Mutations in a minibinder against an AcrR family transcriptional regulator

The site on this AcrR family transcriptional regulator, from Nocardiopsaceae, posed a mixed chemical problem. A cluster of carboxylates lay beside a long, mostly helical surface of leucine, phenylalanine and methionine, edged with further charges. A binder had to cover the nonpolar surface while accommodating the charged groups around it.

Target sequence: MSAAQSGSEEGPPGPSGGGTRERLVAEASRLLAEGGEAAVTLRAVGERAGVSRSAPYRHFEDKDDLLAAVLLETFRQLFQNLRAEMSATPMTTPEKLRRGFRVYGRFGLAWPEHYLLMFGERMHVEKGDLAEVAPEGLGFLHTIIAEGQEAGEIRPGDVHDMTILTWSALHGLITFGISGHLTAKGLDIDDALTRLVAELVAGLEA

Starting binder, 72 residues: RRRRRRRRAARRLLLRFADWLLRELGDGAVEPERKLVEAADAGLSWQEAAEVVLYFIFTLPFHGVDDDDDDD

Structure prediction before any mutation:
């Protein structure tokens, strides 16, 4: 059997080895993929990992501590995927964005519950909270777009507006794909993602 | 209550990611690690913490992770 068989032999984001703590995180990630956040409990994870009833509580304070560990593994996997796509050759900012958006979108569509976990239960910005984490410090798109403008590779414009519009479109497509909306309308999700990414990047190019 | 548990978990996420990043990238992660620790002390919500982590997940590969810039 070829190791090139994609997806069908890979589990959700999670550690592939290690001790009891790593086993608990791996089973939590599998439960998340199978039944969403509600399926993840310290008891259920302990049962699946084949450990004593008390062992999960020695490693994790509560369910949220366990979910944070799953989220960490999710971010590690996404980081590794992005590095793999950007390691090859010098690229312009638009090409880096095209590859990054596609990696991000494919990841969210492949692991819907992990994607939703990144944003918690609140997918919408509450008044005040987003303003406190202004794009200069925490917005990856804001930083990349601004740097691309300085390099002459991204068109001039209000970076905040460009960031909001770009992210909203990408995030929207992913969440529609997760909800089944696009599949129900007969759309090929991977093709739709490819087309959206091409349009977003074309709109940003200098 | 649930929001308090979530903020504690968000803090742990940031600190654990900072630690992992140092192991993964070494000297290239010193400034990111400092900023992540700073964010952990800010009492961020789950979503805010995830956005901070996403910032580094995207920007570090963009800035040439394979290049291991020795100029700094």
């Amino acid at each position: 059997m070829s190791a090139a068989q994609s997806g069908s032999e890979e589990g959700p984001p999670g550690p592939s080895g290690g001790g009891t703590r790593e086993r608990l995180v791996a089973e939590a990630s599998r439960l998340l993929a199978e039944g969403g956040e509600a399926a993840v409990t310290l008891r259920a994870v302990g049962e699946r990992a084949g450990v004593s009833r008390s062992a999960p509580y020695r490693h994790f304070e509560d369910k949220d501590d366990l979910l944070a560990a799953v989220l960490l593994e999710t971010f590690r996997q996404l980081f590794q995927n992005l590095r793999a796509e950007m390691s090859a050759t010098p690229m312009t900012t638009p090409e880096k964005l095209r590859r990054g958006f596609r990696v991000y979108g494919r990841f969210g569509l492949a692991w819907p519950e992990h994607y939703l976990l990144m944003f918690g239960e609140r997918m919408h910005v509450e008044k005040g909270d987003l303003a406190e984490v202004a794009p200069e410090g925490l917005g990856f798109l804001h930083t990349i777009i601004a740097e691309g403008q300085e390099a002459g590779e991204i068109r001039p414009g209000d970076v905040h507006d460009m960031t909001i519009l770009t992210w909203s479109a990408l995030h929207g497509l992913i969440t529609f794909g997760i909800s089944g909306h696009l599949t129900a309308k007969g759309l090929d999700i991977d093709d739709a993602l490819t087309r959206l990414v091409a349009e977003l990047v074309a709109g940003l190019e200098a | 209550r649930r929001r308090r548990r979530r903020r504690r978990a968000a803090r742990r996420l940031l600190l654990r990611f900072a630690d992992w990043l140092l192991r993964e990238l070494g000297d290239g992660a010193v400034e990111p690690e400092r900023k992540l620790v700073e964010a952990a002390d800010a009492g961020l919500s789950w979503q805010e913490a995830a956005e901070v982590v996403l910032y580094f997940i995207f920007t570090l590969p963009f800035h040439g992770v394979d290049d291991d810039d020795d100029d700094d």

Nothing was measured in the laboratory: structures were predicted, and each effect was judged by a computed interface score. All mutations were in the binder, and each variant was built on and compared with the template, the best design up to that point.

(1) A9K+L13D+V65L was predicted to weaken binding greatly, and no reliable complex emerged. In helix 1 of the template, A9 lay against target D64, and L13 against target L71, L72 and F75. Loop residue V65 had no stable contact. Placing a carboxylate among those nonpolar groups was a plausible cause, although it was not tested alone.

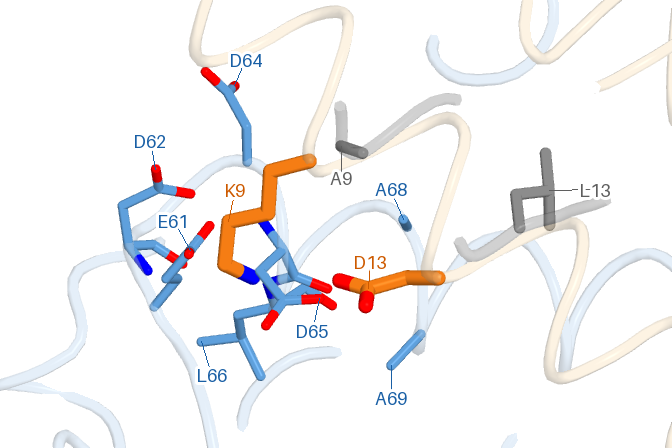
L13D and A9K overlaid on the template pose near target E61, D62, D64, D65 and A68, with old side chains gray, new ones orange and target residues blue. The close-ups each come from a single predicted structure, whose polar contacts are dashed; the text counts only contacts that most of the models share.

(2) With R5K+R6F+R12Q, computed binding fell steeply and the binder could not be placed with confidence. These helix 1 arginines had formed salt bridges to the target: R5 with D64, R6 with E37 and D64, and R12 with E61 and D65. Only the lysine retained a positive charge, so poorer pairing with the acidic cluster was a likely explanation.

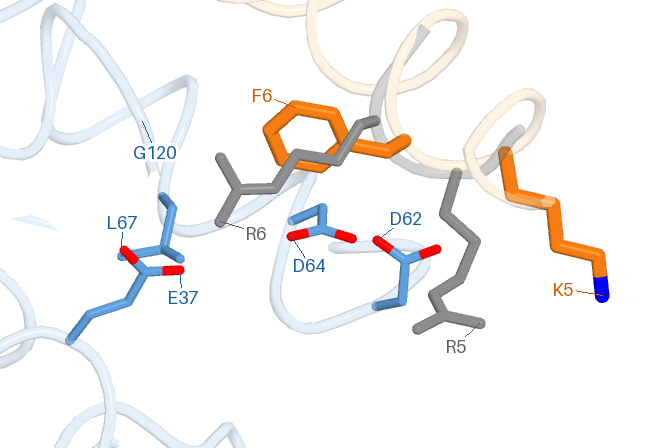
R6F and R5K overlaid on the template pose near target E37, D62 and D64.

(3) R5N+L21F+I57E was far inferior by the score and gave no dependable pose. Asparagine could not replace the salt bridge from R5 to target D64, and binder L21 had only grazed target F79. I57, in helix 3, had rested on target F75, L78 and F79, where burying a glutamate would probably be costly.

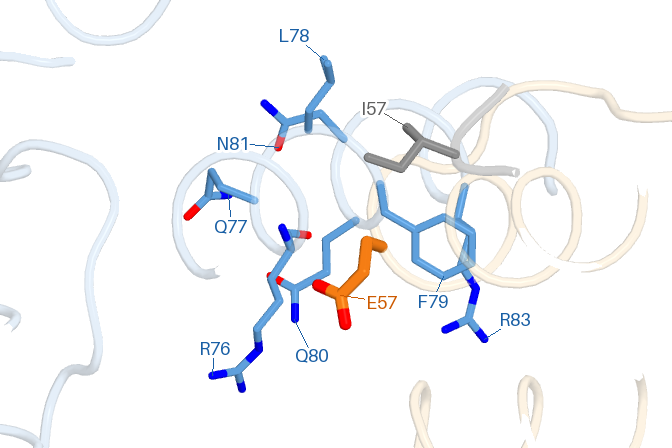
I57E overlaid on the template pose near target L78, F79 and R83.

(4) Predicted affinity was much lower for R8K+E24W+D66T, whose binding mode was uncertain. Binder R8 had paired with target E61 and D62, and binder E24 with target R83; loop residue D66 had no consistent partner. Lysine conserved its position's charge whereas tryptophan did not, suggesting that the loss of the R83 salt bridge contributed.

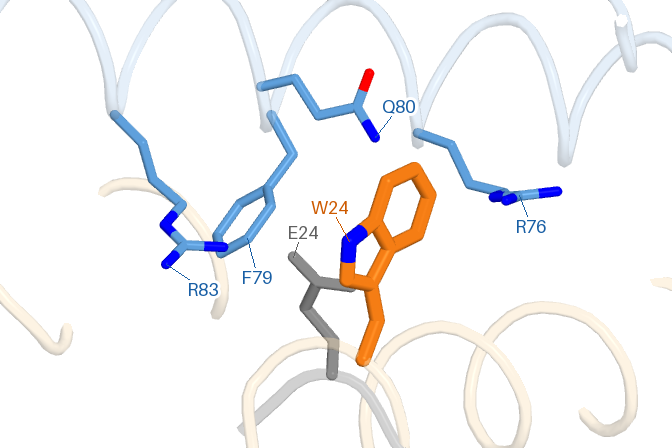
E24W overlaid on the template pose near target R76, F79, Q80 and R83.

(5) A50P+D66T was predicted to be strongly deleterious, with no trustworthy complex. Binder A50 had sat against target F75 and M118. Proline lacks the amide hydrogen needed within a helix and may have distorted helix 3, though an effect of the loop mutation could not be excluded.

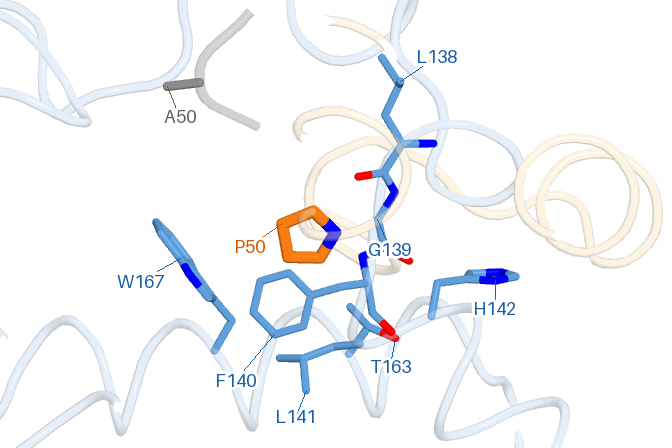
A50P overlaid on the template pose, with target L138, G139, F140 and W167 drawn.

(6) W20Y+V53I+P61M was superior by the score and became the template. Binder Y20 kept the tryptophan's contacts with target R76 and F79 and added a hydrogen bond to target Q80. I53, like the valine, lay on target F75, while M61 retained target F79, L82 and R83 but not M86. Elsewhere, binder F17 gained target F75 and binder L54 lost target F140. The hydrogen bond, the larger side chain at 53 or removal of a helical proline could each have helped.

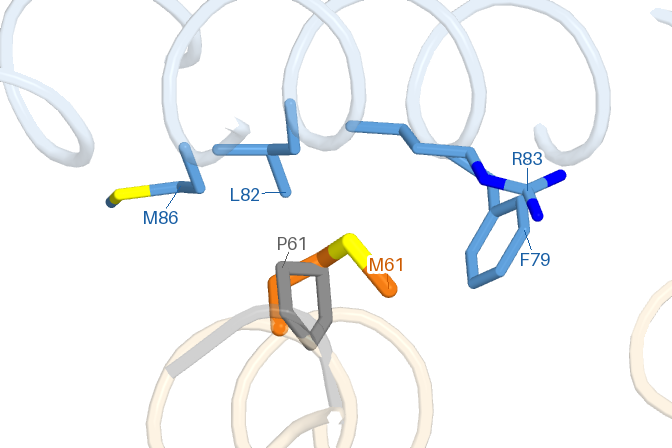
P61M beside target F79, L82, R83 and M86.

(7) R12P+L25R sent computed binding sharply down and left the pose unresolved. Proline removed the group that had paired with target E61 and D65 and may have disturbed helix 1. Arginine introduced a charge where binder L25 had covered the ring of target F79. Either could have accounted for the decline.

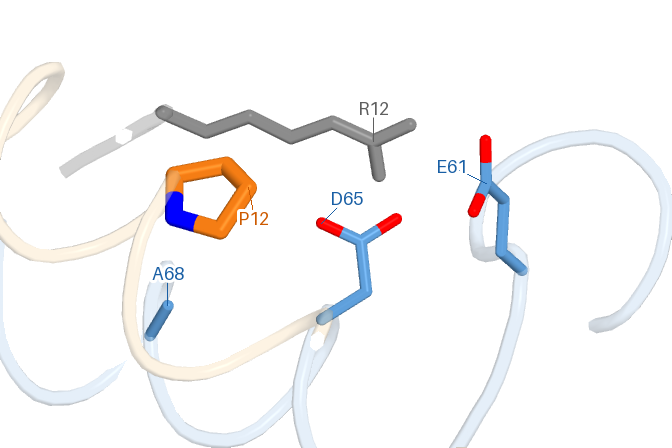
R12P overlaid on the template pose near target E61, D65 and A68.

(8) For A9I+F62W, predicted affinity was far lower. Binder W62 kept the phenylalanine's contacts with target M86, K96, L97 and I144. I9 reached beyond target D64 to D65 and A68, but binder L13 lost target L71 and F75, and binder R12 no longer lay against target E61. Extra bulk at position 9 may have displaced helix 1.

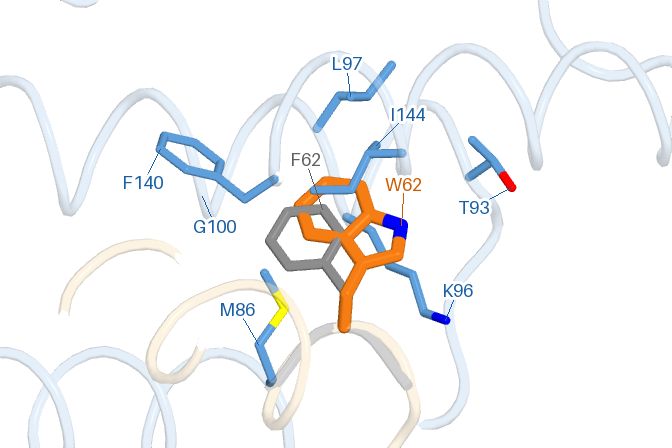
F62W among target M86, K96, L97 and I144.

(9) L21V+A50Q+Y55M was predicted to weaken binding considerably. The shorter V21 no longer reached target F79, and M55 kept target F140 but lost E136 and G139. Q50 added target L71 and a hydrogen bond to the M118 backbone, while binder W46 lost its packing against target L117. New contacts from binder Q47 and E51 to target R122 evidently did not compensate.

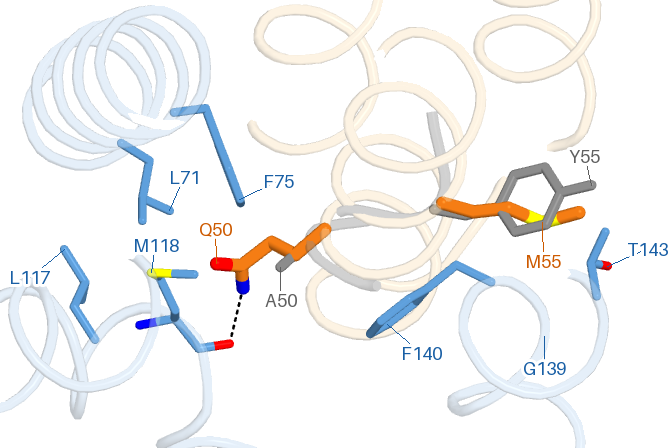
A50Q and Y55M near target L71, F75, M118, G139 and F140.

(10) F17K+E24A scored far below the template and yielded no credible pose. Binder F17 had covered target L72 and F75, a surface poorly suited to a charged amine. Alanine could reproduce neither the hydrogen bond from E24 to target Q80 nor its salt bridge with target R83.

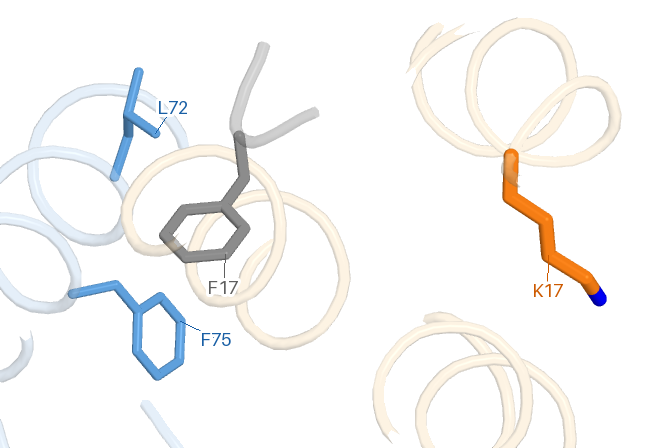
F17K overlaid on the template pose near target L72 and F75.

(11) Computed binding went down with R12G+E24D. Glycine gave up the salt bridges to target E61 and D65, and the shorter D24 still paired with target R83 but lost the hydrogen bond to Q80. Binder R16 also lost its salt bridge to target D65, and binder A50 its contact with target M118. Reduced engagement of the acidic cluster probably contributed.

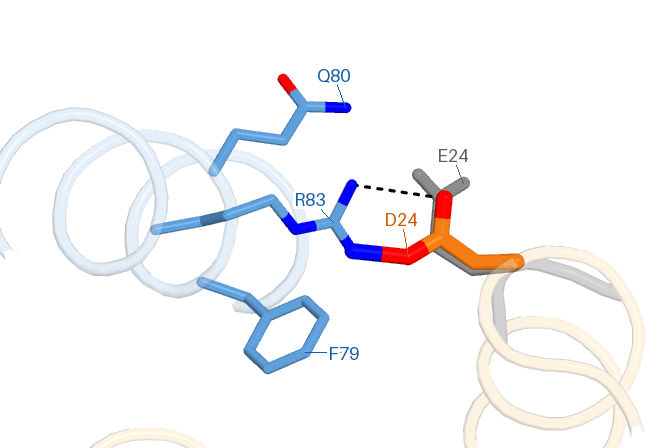
E24D beside target F79, Q80 and R83.

(12) R3E+M61V was predicted to be beneficial and was carried forward as the template. Binder position 3 had no stable contact before or after. V61 kept target F79, L82 and R83 and recovered M86, suggesting a good fit for a compact nonpolar group, although the charge reversal might also have mattered. Binder Q47 gained target R122, and binder A50 lost target M118.

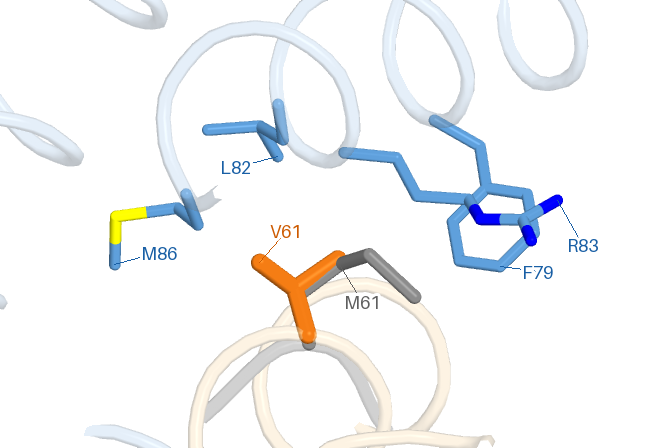
M61V beside target F79, L82, R83 and M86.

(13) R12Y+F58Y+F62D proved markedly inferior by the score, and the pose shifted. Binder Y12 lost the salt bridges to target E61 and D65, and Y58 lost target Y104. The aspartate at binder position 62 paired with target K96 but abandoned M86, L97 and I144 and lay near the like charge of target E147. One ion pair seemed a poor exchange for nonpolar burial, particularly as binder Y55 and T59 also left target F140.

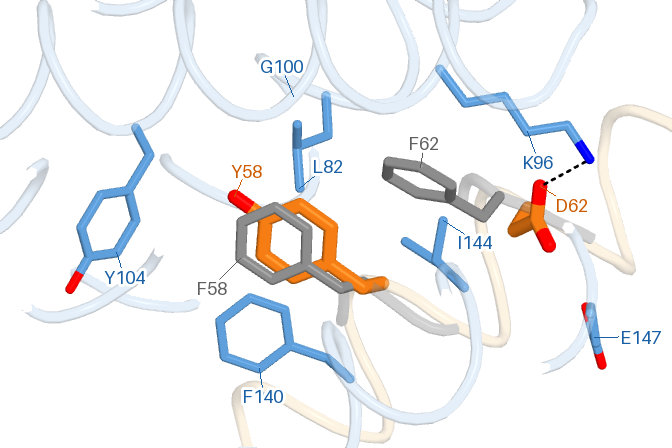
F58Y and F62D near target L82, K96, Y104, F140, I144 and E147.

(14) R2I+F58N+D68P lowered predicted affinity substantially. Binder R2 had only brushed target D64, and loop position 68 had no stable contact in either form. F58 had lain among target L82, Y104 and F140, whereas the small, polar N58 kept only F140. The binder moved, with L25, Q47 and T59 losing contacts, consistent with removal of an aromatic anchor.

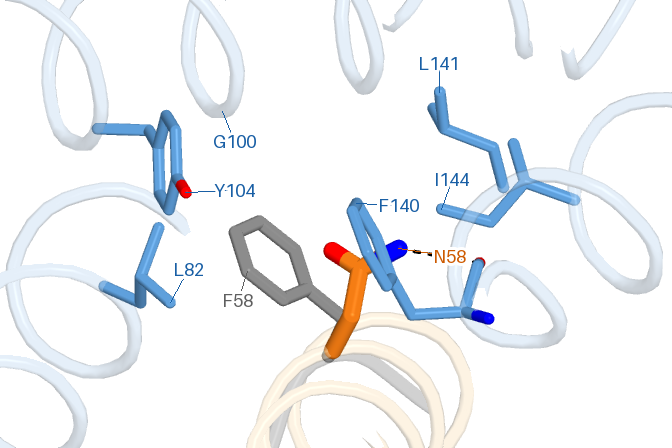
F58N near target L82, Y104 and F140.

(15) W46A+I53Y+F62W was predicted to be highly deleterious, and no convincing complex was obtained. Binder W46 had spanned target L67, A68, L71 and L117 and hydrogen-bonded to the L117 backbone, which a methyl group could not replicate. Larger rings at 53, facing target F75, and at 62 may have added crowding.

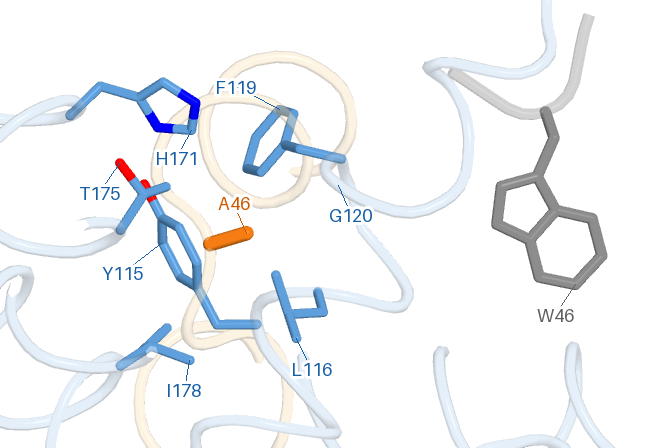
W46A overlaid on the template pose, with target Y115, L116, F119 and G120 drawn.

(16) Q47S+T59I was predicted to be roughly neutral, and the template was retained. Binder S47 still touched target R122, while I59 extended from target F140 to T143 and I144. The contacts did not explain why this wider coverage brought no gain.

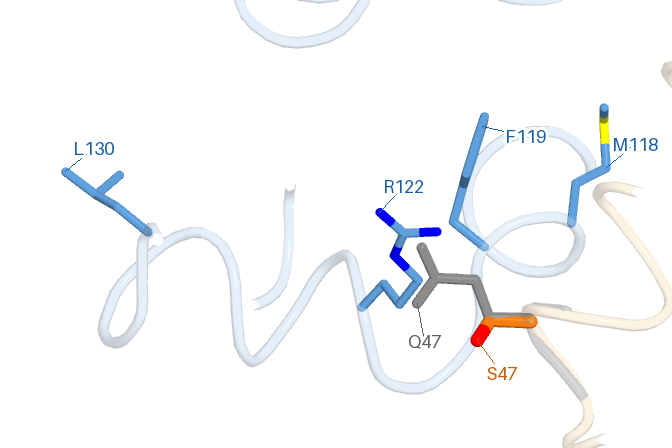
Q47S near target M118, F119 and R122.

(17) A9K+R16L was predicted to weaken binding. Binder K9 formed salt bridges with target E61 and D62, and binder R5 gained one with D62, but binder R12 lost target E61. L16 kept target L72 and no longer placed a positive charge near target R21. These apparent advantages did not raise the score, perhaps because lysine competed with R12 for the same carboxylate.

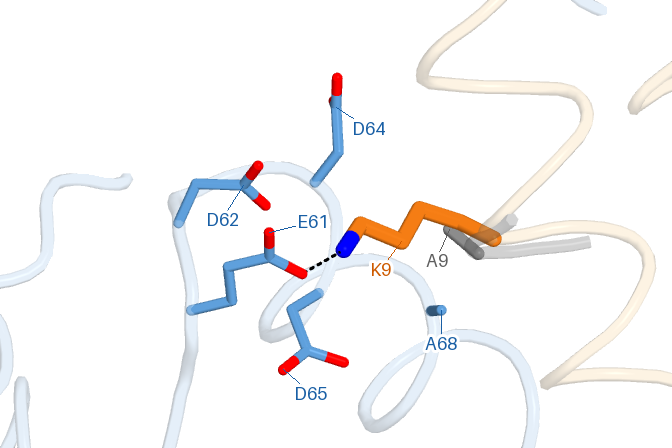
A9K near target E61, D62, D64 and D65.

(18) With E24Q+A50Q+V65T, predicted affinity was lower. Neutral Q24 lost the salt bridge to target R83, and loop residue T65 lost the valine's marginal contact there. Q50 hydrogen-bonded to the backbone of target L117 and M118, while binder W46 lost both its hydrogen bond and its packing with L117, and binder L25 left target F79. As in variant 9, glutamine appeared to gain contacts at the tryptophan's expense.

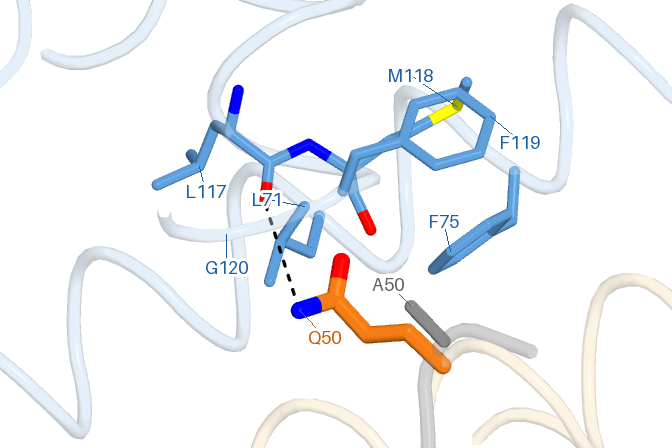
A50Q near target L71, F75, L117 and M118.

The best design overall was variant 12, which differed from the start by R3E+W20Y+V53I+P61V. It was superior to the start by the score, and its interface was predicted with confidence.

Final binder: RRERRRRRAARRLLLRFADYLLRELGDGAVEPERKLVEAADAGLSWQEAAEVILYFIFTLVFHGVDDDDDDD

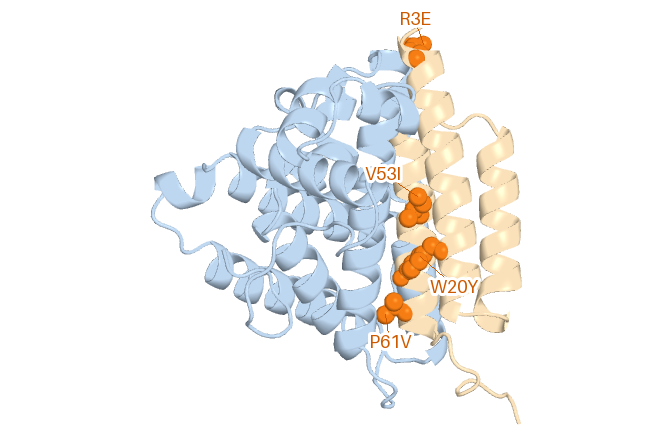
The final complex, with the target pale blue, the binder pale orange and side chains that differ from the start as orange spheres.

The predictions favored an interface carried by binder helices 1 and 3, although mutations were always combined and individual roles remained inferences. The target's acidic cluster, E37, E61, D62, D64 and D65, was best matched by arginines at binder positions 5, 6, 8 and 12. The target surface around L72, F75 and F79 suited nonpolar binder residues L13, F17, L21, L25, I53 and I57, with Y20 and an acidic E24 toward target R76 and R83. Helix 3 supplied aromatic anchors: W46 at target L117, Y55 and F58 at target F140, and F62 at target M86, L97 and I144. A compact valine was favored at binder position 61, while 47 and 59 appeared tolerant.

The predictions disfavored charged or small polar groups at the nonpolar positions, loss of the charges at binder positions 12 and 24, and new prolines within the helices. They also favored keeping alanine at binder positions 9 and 50, where larger side chains made more contacts but appeared to displace those of their neighbors.